User: The target is the iron donor protein CyaY from Pajaroellobacter abortibovis.

Target sequence: MGRDMESIIYDRRVEDVFRRLDKGLEKVDCSLVDYNREEDVVKMTFRNGKQCVLNTRRAASQIWLAARAKGWHFSYDEASGQWIDGKHGRMELFSTIASIVQEESGLVLQWGE

Starting nanobody, numbered sequentially along the chain: QVQLVESGGGLVQAGGSLRLSCAASGRIPSNTWLGWFRQAPGKERDIVAAILNSGASTYYADSVKGRFTISRDNAKNTVYLQMNSLKPEDTAVYYCNATRRDPETGERYNSWGQGTQVTVSS

In silico complex, binder last:
Amino acid sequence: MGRDMESIIYDRRVEDVFRRLDKGLEKVDCSLVDYNREEDVVKMTFRNGKQCVLNTRRAASQIWLAARAKGWHFSYDEASGQWIDGKHGRMELFSTIASIVQEESGLVLQWGE
Amino acid sequence: QVQLVESGGGLVQAGGSLRLSCAASGRIPSNTWLGWFRQAPGKERDIVAAILNSGASTYYADSVKGRFTISRDNAKNTVYLQMNSLKPEDTAVYYCNATRRDPETGERYNSWGQGTQVTVSS
Repeated sequence: MGRDMESIIYDRRVEDVFRRLDKGLEKVDCSLVDYNREEDVVKMTFRNGKQCVLNTRRAASQIWLAARAKGWHFSYDEASGQWIDGKHGRMELFSTIASIVQEESGLVLQWGE
Repeated sequence: QVQLVESGGGLVQAGGSLRLSCAASGRIPSNTWLGWFRQAPGKERDIVAAILNSGASTYYADSVKGRFTISRDNAKNTVYLQMNSLKPEDTAVYYCNATRRDPETGERYNSWGQGTQVTVSS
């Protein structure tokens, strides 16, 4: 299938997400949050053995997040410039991850430099 | 099928400005991404900037953020790329592109212009 502008934009926006996650978690003590990143998957493992897993879902132009037996499906919201999960009251991707990390590890993440 | 015609390319000194135009024929649905790709010698064609025809959203490659501005004129059915603070590495053939997905069938429509040369001398 030929690449189109929509697919390229999705890929670049996902790259931006991964770059921001890498930056936000690079300074974290790995004994508190063990951060692993593969091409399309990010996995955070906490001391209690629980995980927060992020996957890309290119066919749906979404990013999926799973933690605590719950799932979020984020879509890019053109108006706000944020990744939003509408089924949970419009939760934003990075604030959702920060909330999970704080609950599971006590760590307060800072996303903006 | 939409036909796209670029204009406004040329030779410019580093630090200068150019404005590219892309005139589209026919009706363009609001869910169409309109924008620009560029291809430098020996490199792959890559996205530069894009705008939803509704005007709701824009996208810029990191290499051009703050220097390039994409805009559209609905009355003229035309998309513009204002290129400021041009650098030699901006030298490329610039291609206009229109991409849309049919919301009912999922079918993709993708149209390209012929390209316009931009050359930035040091």

Advisor: Every structure and outcome here comes from computer prediction, and none is confirmed by experiment.

User: The first trial is p.Arg108Ser, in CDR3. The binder's arginine forms a salt bridge with target Asp4 and a hydrogen bond with Ser7. What happens?

Advisor: Predicted affinity is about the same, so the working design stays. The variant has no reliable pose. Serine cannot form a salt bridge, which suggests this one contributes little at this stage.

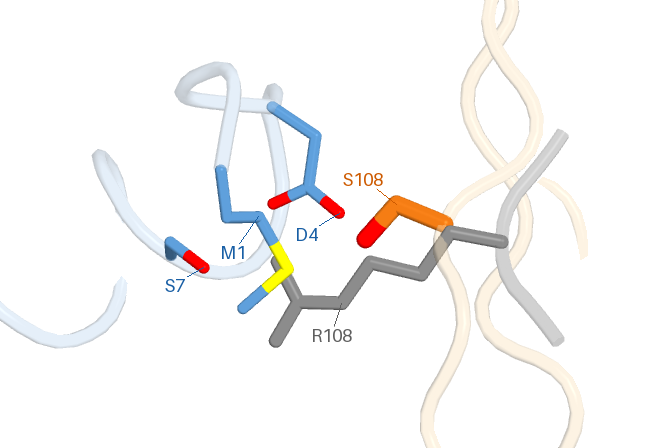
The p.Arg108Ser variant is overlaid on the earlier pose, with the old side chain gray, the new one orange, and target Met1, Asp4 and Ser7 blue. Here and below, any dashes link polar atoms that lie close in one sampled model; the text follows the consensus of the predictions, so the two can differ.

User: What about p.Asn110Leu? This CDR3 asparagine only grazes target Arg3 and Asp4.

Advisor: There is no real change in predicted affinity, and the edit is dropped. Leucine's placement is uncertain, but these charged neighbors probably offer it little hydrophobic surface.

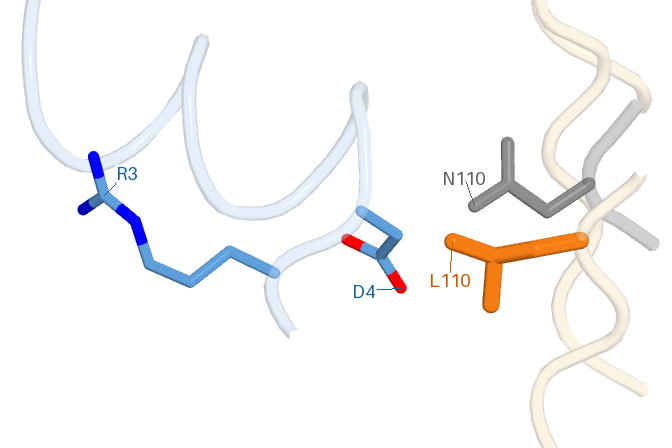
The p.Asn110Leu edit is shown with target Arg3 and Asp4.

User: In CDR1, Gly35 makes faint contact with target Met5. How does p.Gly35Asp fare?

Advisor: Predicted affinity is lower, and glycine stays. No dependable pose emerges. Binder Trp33, Phe37, Ala50 and Asn97 already surround Met5, so an added side chain may crowd it, and a charge would be costly to bury there.

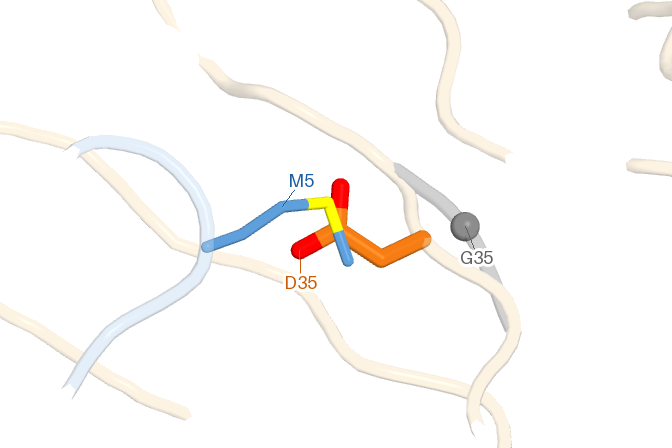
The p.Gly35Asp variant is overlaid on the earlier pose near target Met5.

User: Take p.Gly35Val with p.Thr99Ala. Gly35 grazes target Met5, while Thr99 in CDR3 rests against Asp4 and Met5 and hydrogen-bonds to the Met5 backbone.

Advisor: The pair has lower predicted affinity and is discarded. Its pose is uncertain. Valine may crowd Met5, and alanine lacks threonine's hydroxyl and some of its packing surface, so either could be responsible.

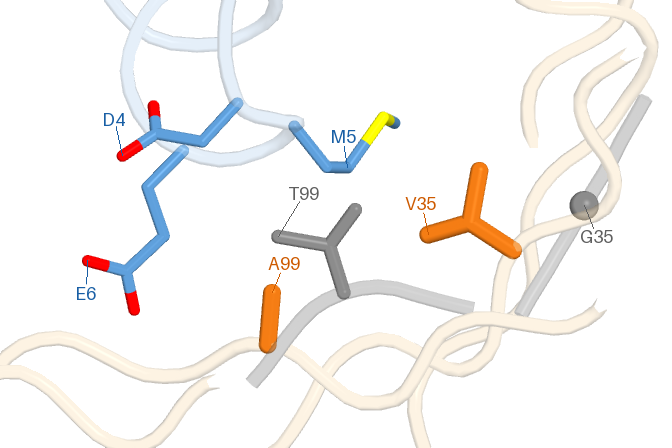
The p.Thr99Ala and p.Gly35Val edits appear with target Asp4, Met5 and Glu6.

User: And p.Leu52Tyr with p.Arg101Lys? Leu52 in CDR2 brushes target Glu78, and Arg101 in CDR3 has a salt bridge with Glu6.

Advisor: Predicted affinity hardly moves, so neither is kept. The new contacts cannot be read reliably. Lysine preserves the positive charge and tyrosine still offers a large packing surface, which may explain the tolerance, though opposing effects could also cancel.

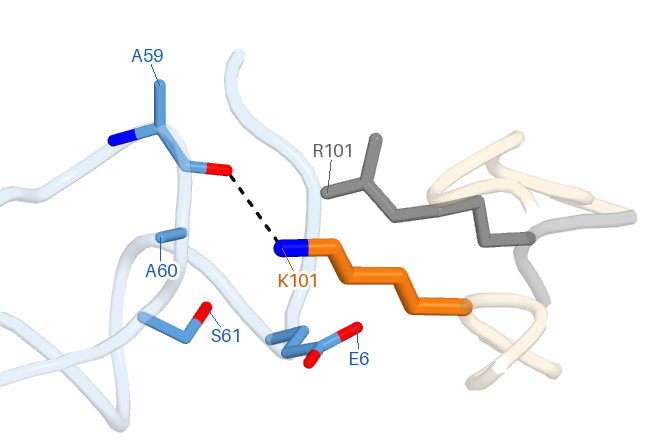
The p.Arg101Lys edit is shown with target Glu6, Ala59, Ala60 and Ser61.

User: This trial combines p.Leu34Thr and p.Thr99Leu. Leu34 in CDR1 just reaches target Met5. Thr99 lies against Asp4 and Met5, with its hydrogen bond to the Met5 backbone.

Advisor: Predicted affinity is higher, and both edits enter the working design. Thr34 remains marginal to Met5. Leu99 sits against Asp4 and Glu6, without the hydrogen bond, and binder Arg108 loses its bond to Ser7. Leucine may fit well along the carbon portions of those acidic residues, but the credit belongs to the pair.

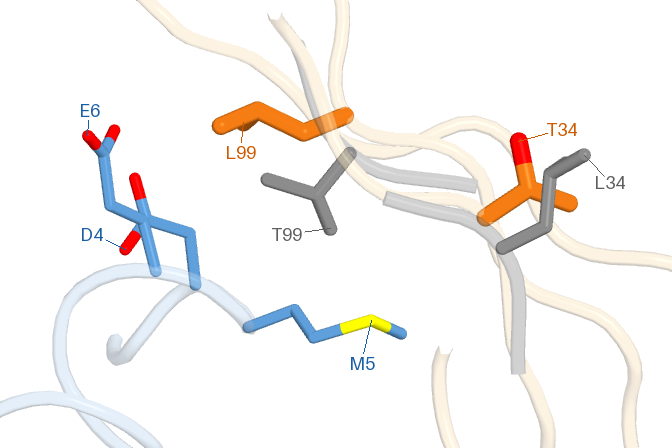
The p.Thr99Leu and p.Leu34Thr edits appear with target Asp4, Met5 and Glu6.

User: What follows from p.Ser57His with p.Asn97Phe? Ser57 in CDR2 touches and hydrogen-bonds to target Glu78, and Asn97 in CDR3 lies against Met5.

Advisor: Predicted affinity is far lower, and both are rejected. There is no trustworthy pose to inspect. Each edit puts a ring where a small side chain already meets the target, so crowding at either site is plausible.

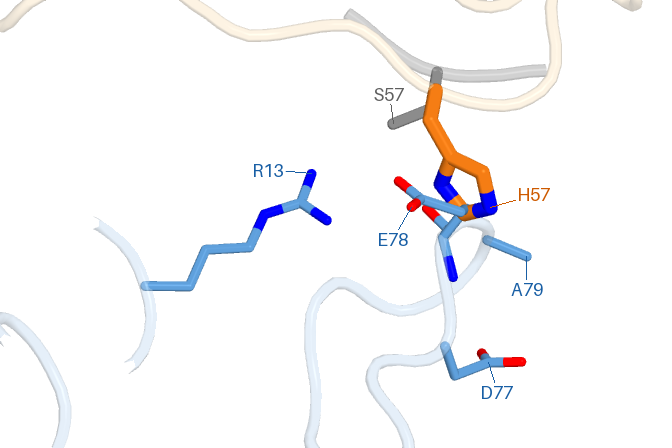
The p.Ser57His edit is overlaid on the earlier pose near target Arg13, Asp77, Glu78 and Ala79.

User: Consider p.Gly35Trp with p.Arg101Tyr. Gly35 grazes target Met5, and Arg101 now only skims Glu6.

Advisor: This variant is far lower in predicted affinity, leaving the working design unchanged. Its pose is unresolved. Tryptophan could take up the room Met5 needs, although removing a positive charge near Glu6 may also matter.

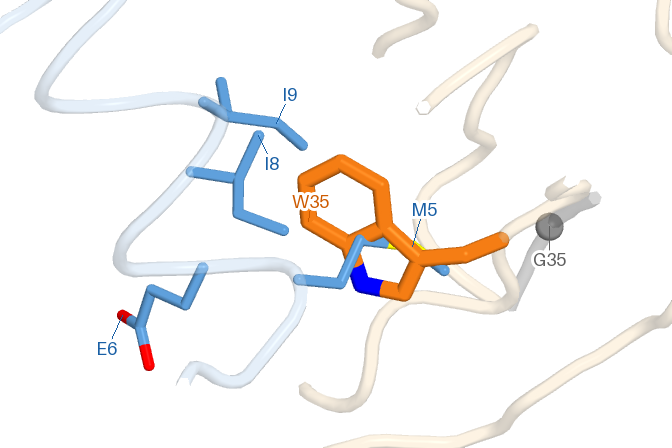
The p.Gly35Trp edit is overlaid on the earlier pose near target Met5, Glu6, Ile8 and Ile9.

User: How about p.Arg108Lys? The arginine still lies against target Asp4 and forms a salt bridge with it.

Advisor: Higher predicted affinity carries this edit into the working design. Lys108 forms salt bridges with both Asp4 and Glu6. Its slim, flexible side chain seems to position the charge between these acids better than arginine does. Since serine made no difference earlier, placement may matter more than simply having a charge.

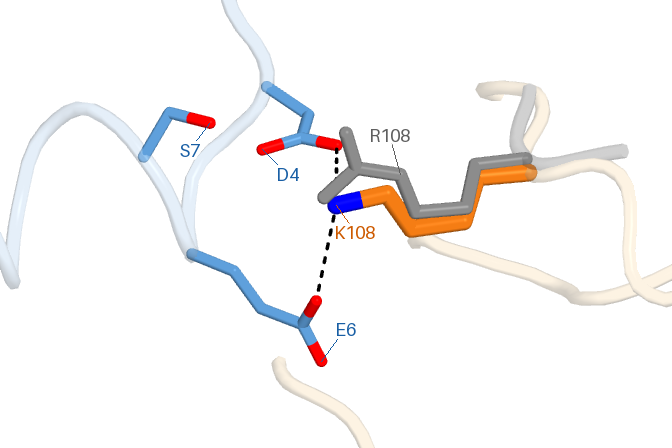
The p.Arg108Lys edit is shown with target Asp4, Glu6 and Ser7.

User: Ser57 has its hydrogen bond and packing with target Glu78. What does p.Ser57Gly do?

Advisor: It gives higher predicted affinity and is kept. Gly57 scarcely contacts Glu78, but the backbone of neighboring binder Thr58 gains a hydrogen bond to target Arg13. Removing the side chain probably lets CDR2 settle against the helix, outweighing the lost bond.

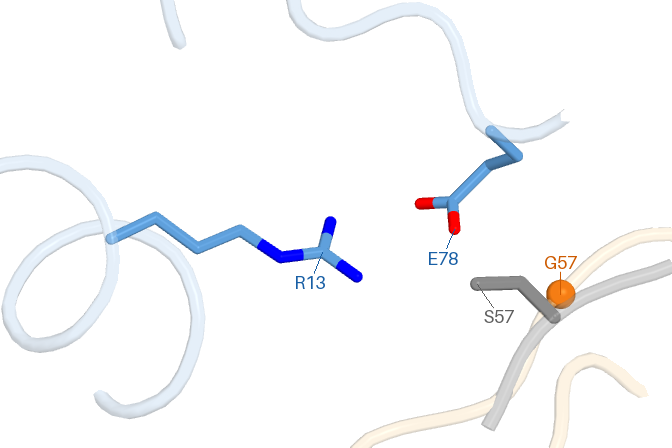
The p.Ser57Gly edit is shown with target Arg13 and Glu78.

User: Now take p.Thr58Tyr with p.Leu99Lys. Thr58 has that backbone bond to target Arg13, and Leu99 rests against Asp4 and Glu6.

Advisor: Predicted affinity is lower, so neither is adopted. Tyr58 retains the bond, as a backbone contact can. Lys99 only brushes the two acids, binder Lys108 loses its packing and salt bridge with Asp4, and Arg101 loses a salt bridge with Glu6. The added charge may disturb its positive neighbors, though tyrosine's share is unknown.

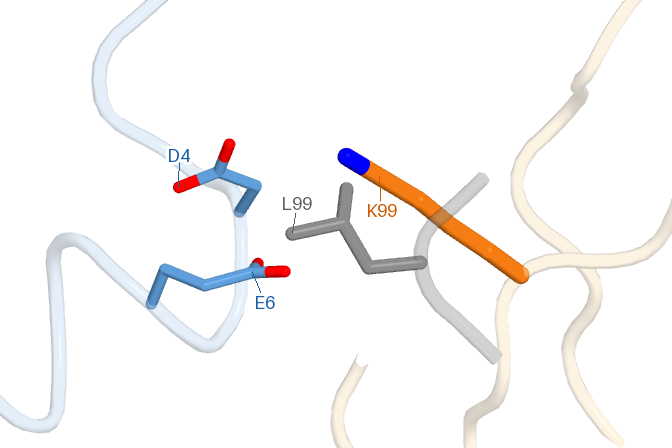
The p.Leu99Lys edit is shown with target Asp4 and Glu6.

User: What of p.Gly35Arg alone, where the glycine lightly touches target Met5?

Advisor: Predicted affinity is much lower, and glycine remains. The pose is unreliable, but every substitution tried here belongs to a poorer variant, whether acidic, basic or hydrophobic. Lack of space is the likeliest shared cause.

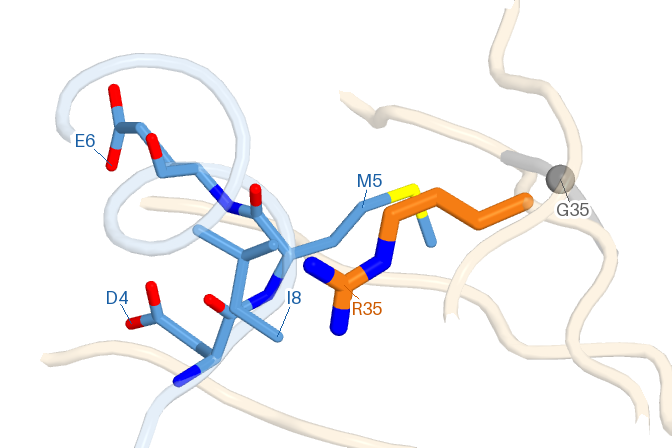
The p.Gly35Arg variant is overlaid on the earlier pose near target Asp4, Met5, Glu6 and Ile8.

User: Leu52 now sits firmly against target Glu78. How does p.Leu52Asn compare?

Advisor: With asparagine, predicted affinity is lower, so leucine stays. Asn52 hardly reaches Glu78. The position appears to benefit from packing surface more than from a small polar group, consistent with the earlier tolerance of the variant carrying tyrosine.

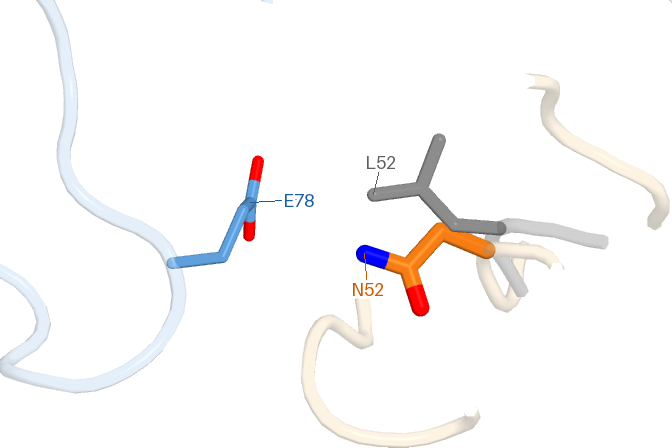
The p.Leu52Asn edit is shown with target Glu78.

User: This trial pairs p.Ala56Asn and p.Tyr59Met in CDR2. Ala56 grazes target Glu78, while Tyr59 lies on Ile9 and Arg12.

Advisor: The result is far lower predicted affinity, and both are dropped. Asn56 has no stable contact. Met59 reaches Ile8 as well as Ile9 and Arg12, and binder Leu99 picks up Met5. However, the binder loses the Asp46 salt bridge to Arg12, Ile47's packing on Ile9 and the Thr58 bond to Arg13. Tyrosine's rigid ring may help align this region, although neither edit is tested alone.

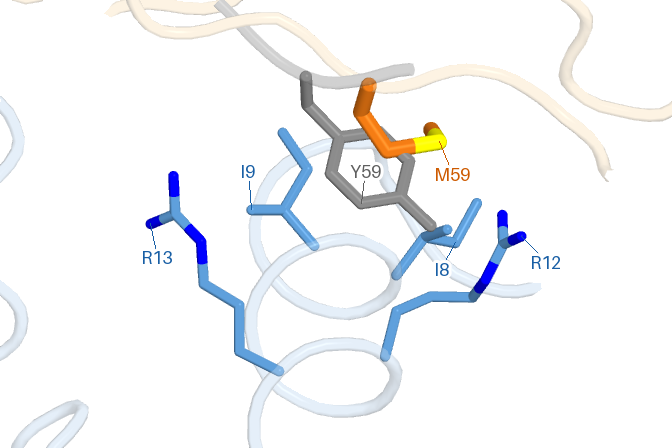
The p.Tyr59Met edit is shown with target Ile8, Ile9, Arg12 and Arg13.

User: What about p.Pro103Glu with p.Asn110Ser, both in CDR3? Pro103 has no lasting target contact, and Asn110 skims target Asp4.

Advisor: Predicted affinity is higher, and both join the working design. Glu103 makes no stable contact either, and Ser110 still only skims Asp4. Elsewhere, binder Ile47 gains packing on Met5, while binder Asp62 comes near the like-charged target Asp16. A small shift in pose is possible, but these contacts do not clearly explain the gain.

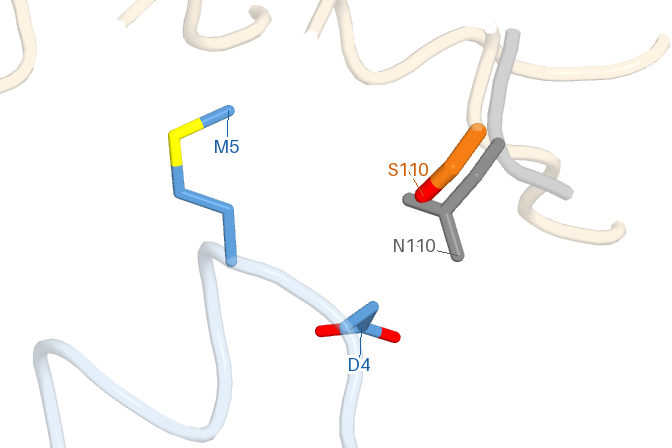
The p.Asn110Ser edit is shown with target Asp4 and Met5.

User: And p.Leu99Lys by itself? The leucine still lies against target Asp4 and Glu6.

Advisor: Predicted affinity is far lower, so Leu99 stays. Lys99 touches Asp4 and makes a backbone-to-backbone hydrogen bond with Met5, but forms no salt bridge. Binder Ile47 loses its packing on Met5 and Ile9, and Leu52 loses its packing on Glu78. Despite the nearby acids, lysine seems to unseat the wider interface.

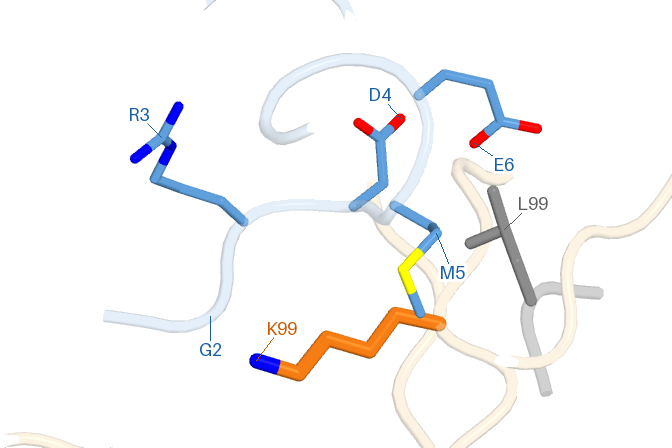
The p.Leu99Lys edit is shown with target Gly2, Arg3, Asp4, Met5 and Glu6.

User: Consider p.Leu52Pro with p.Gly57Arg. Leu52 rests on target Glu78, which Gly57 only grazes.

Advisor: Together they give much lower predicted affinity and are set aside. Pro52 has no stable contact. Arg57 lies against Glu78 and Gly81, and binder Tyr59 gains a hydrogen bond to Arg12, but the Thr58 bond to Arg13 and Ile47's packing on Met5 disappear. Proline may distort CDR2, or arginine's bulk may hold it off the helix.

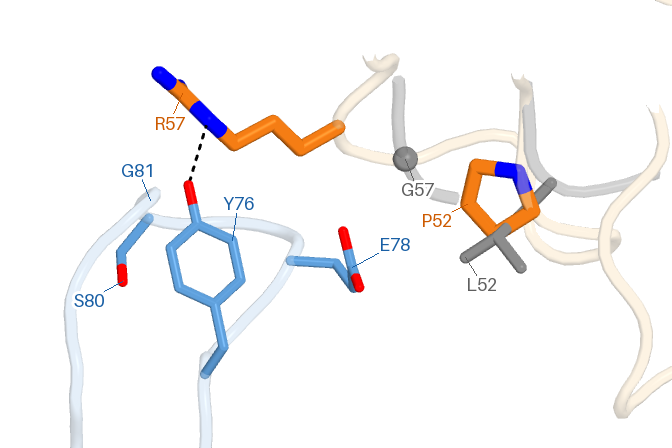
The p.Gly57Arg and p.Leu52Pro edits appear with target Tyr76, Glu78, Ser80 and Gly81.

User: What happens when p.Leu99Thr and p.Lys108Arg restore those starting residues? Leu99 rests on target Asp4 and Glu6, and Lys108 forms salt bridges with both.

Advisor: Predicted affinity is lower, and the working design stands. Neither restored residue keeps a stable target contact. This supports leucine and lysine as a useful combination at the acidic patch, without separating their contributions.

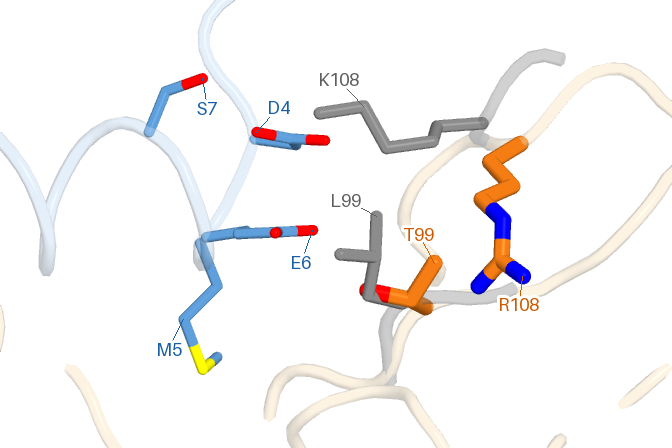
The p.Lys108Arg and p.Leu99Thr edits appear with target Asp4, Met5, Glu6 and Ser7.

User: Which design is best overall?

Advisor: It is the working design carrying p.Leu34Thr, p.Ser57Gly, p.Thr99Leu, p.Pro103Glu, p.Arg108Lys and p.Asn110Ser. Its predicted affinity is far higher than that of the start, and its interface is modelled with confidence.

Final sequence: QVQLVESGGGLVQAGGSLRLSCAASGRIPSNTWTGWFRQAPGKERDIVAAILNSGAGTYYADSVKGRFTISRDNAKNTVYLQMNSLKPEDTAVYYCNALRRDEETGEKYSSWGQGTQVTVSS

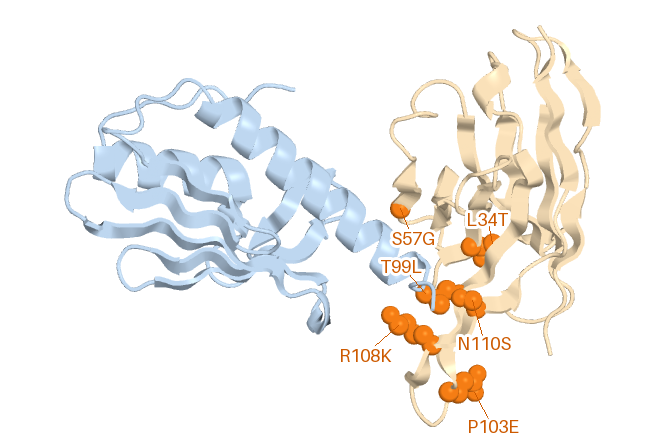
The final complex shows the target in pale blue and the binder in pale orange, with side chains that differ from the start as orange spheres.

User: So what does this target want from a binder?

Advisor: The predictions favor a snug, largely hydrophobic surface around the target's helical Met5, Ile8 and Ile9. Binder Trp33, Phe37, Ile47, Ala50, Tyr59 and Asn97 supply it, with Gly35 apparently leaving necessary room. Most of these are never edited, so their roles are inferred from contacts.

At target Asp4 and Glu6, the favored arrangement is leucine at binder position 99 for packing and lysine at 108 for salt bridges. Farther along the helix, binder Asp46 pairs with Arg12, and glycine at 57 appears to let the Thr58 backbone reach Arg13. The target's loop residue Glu78 suits a substantial packing side chain such as Leu52.

The predictions argue against a side chain at binder position 35, lysine at 99 and asparagine at 52. With less certainty, because the edits come in pairs, they also discourage bulk at 57 or 97, proline at 52 and replacing Tyr59. A new local contact tends not to pay when it costs the binder its packing and bonds along the helix.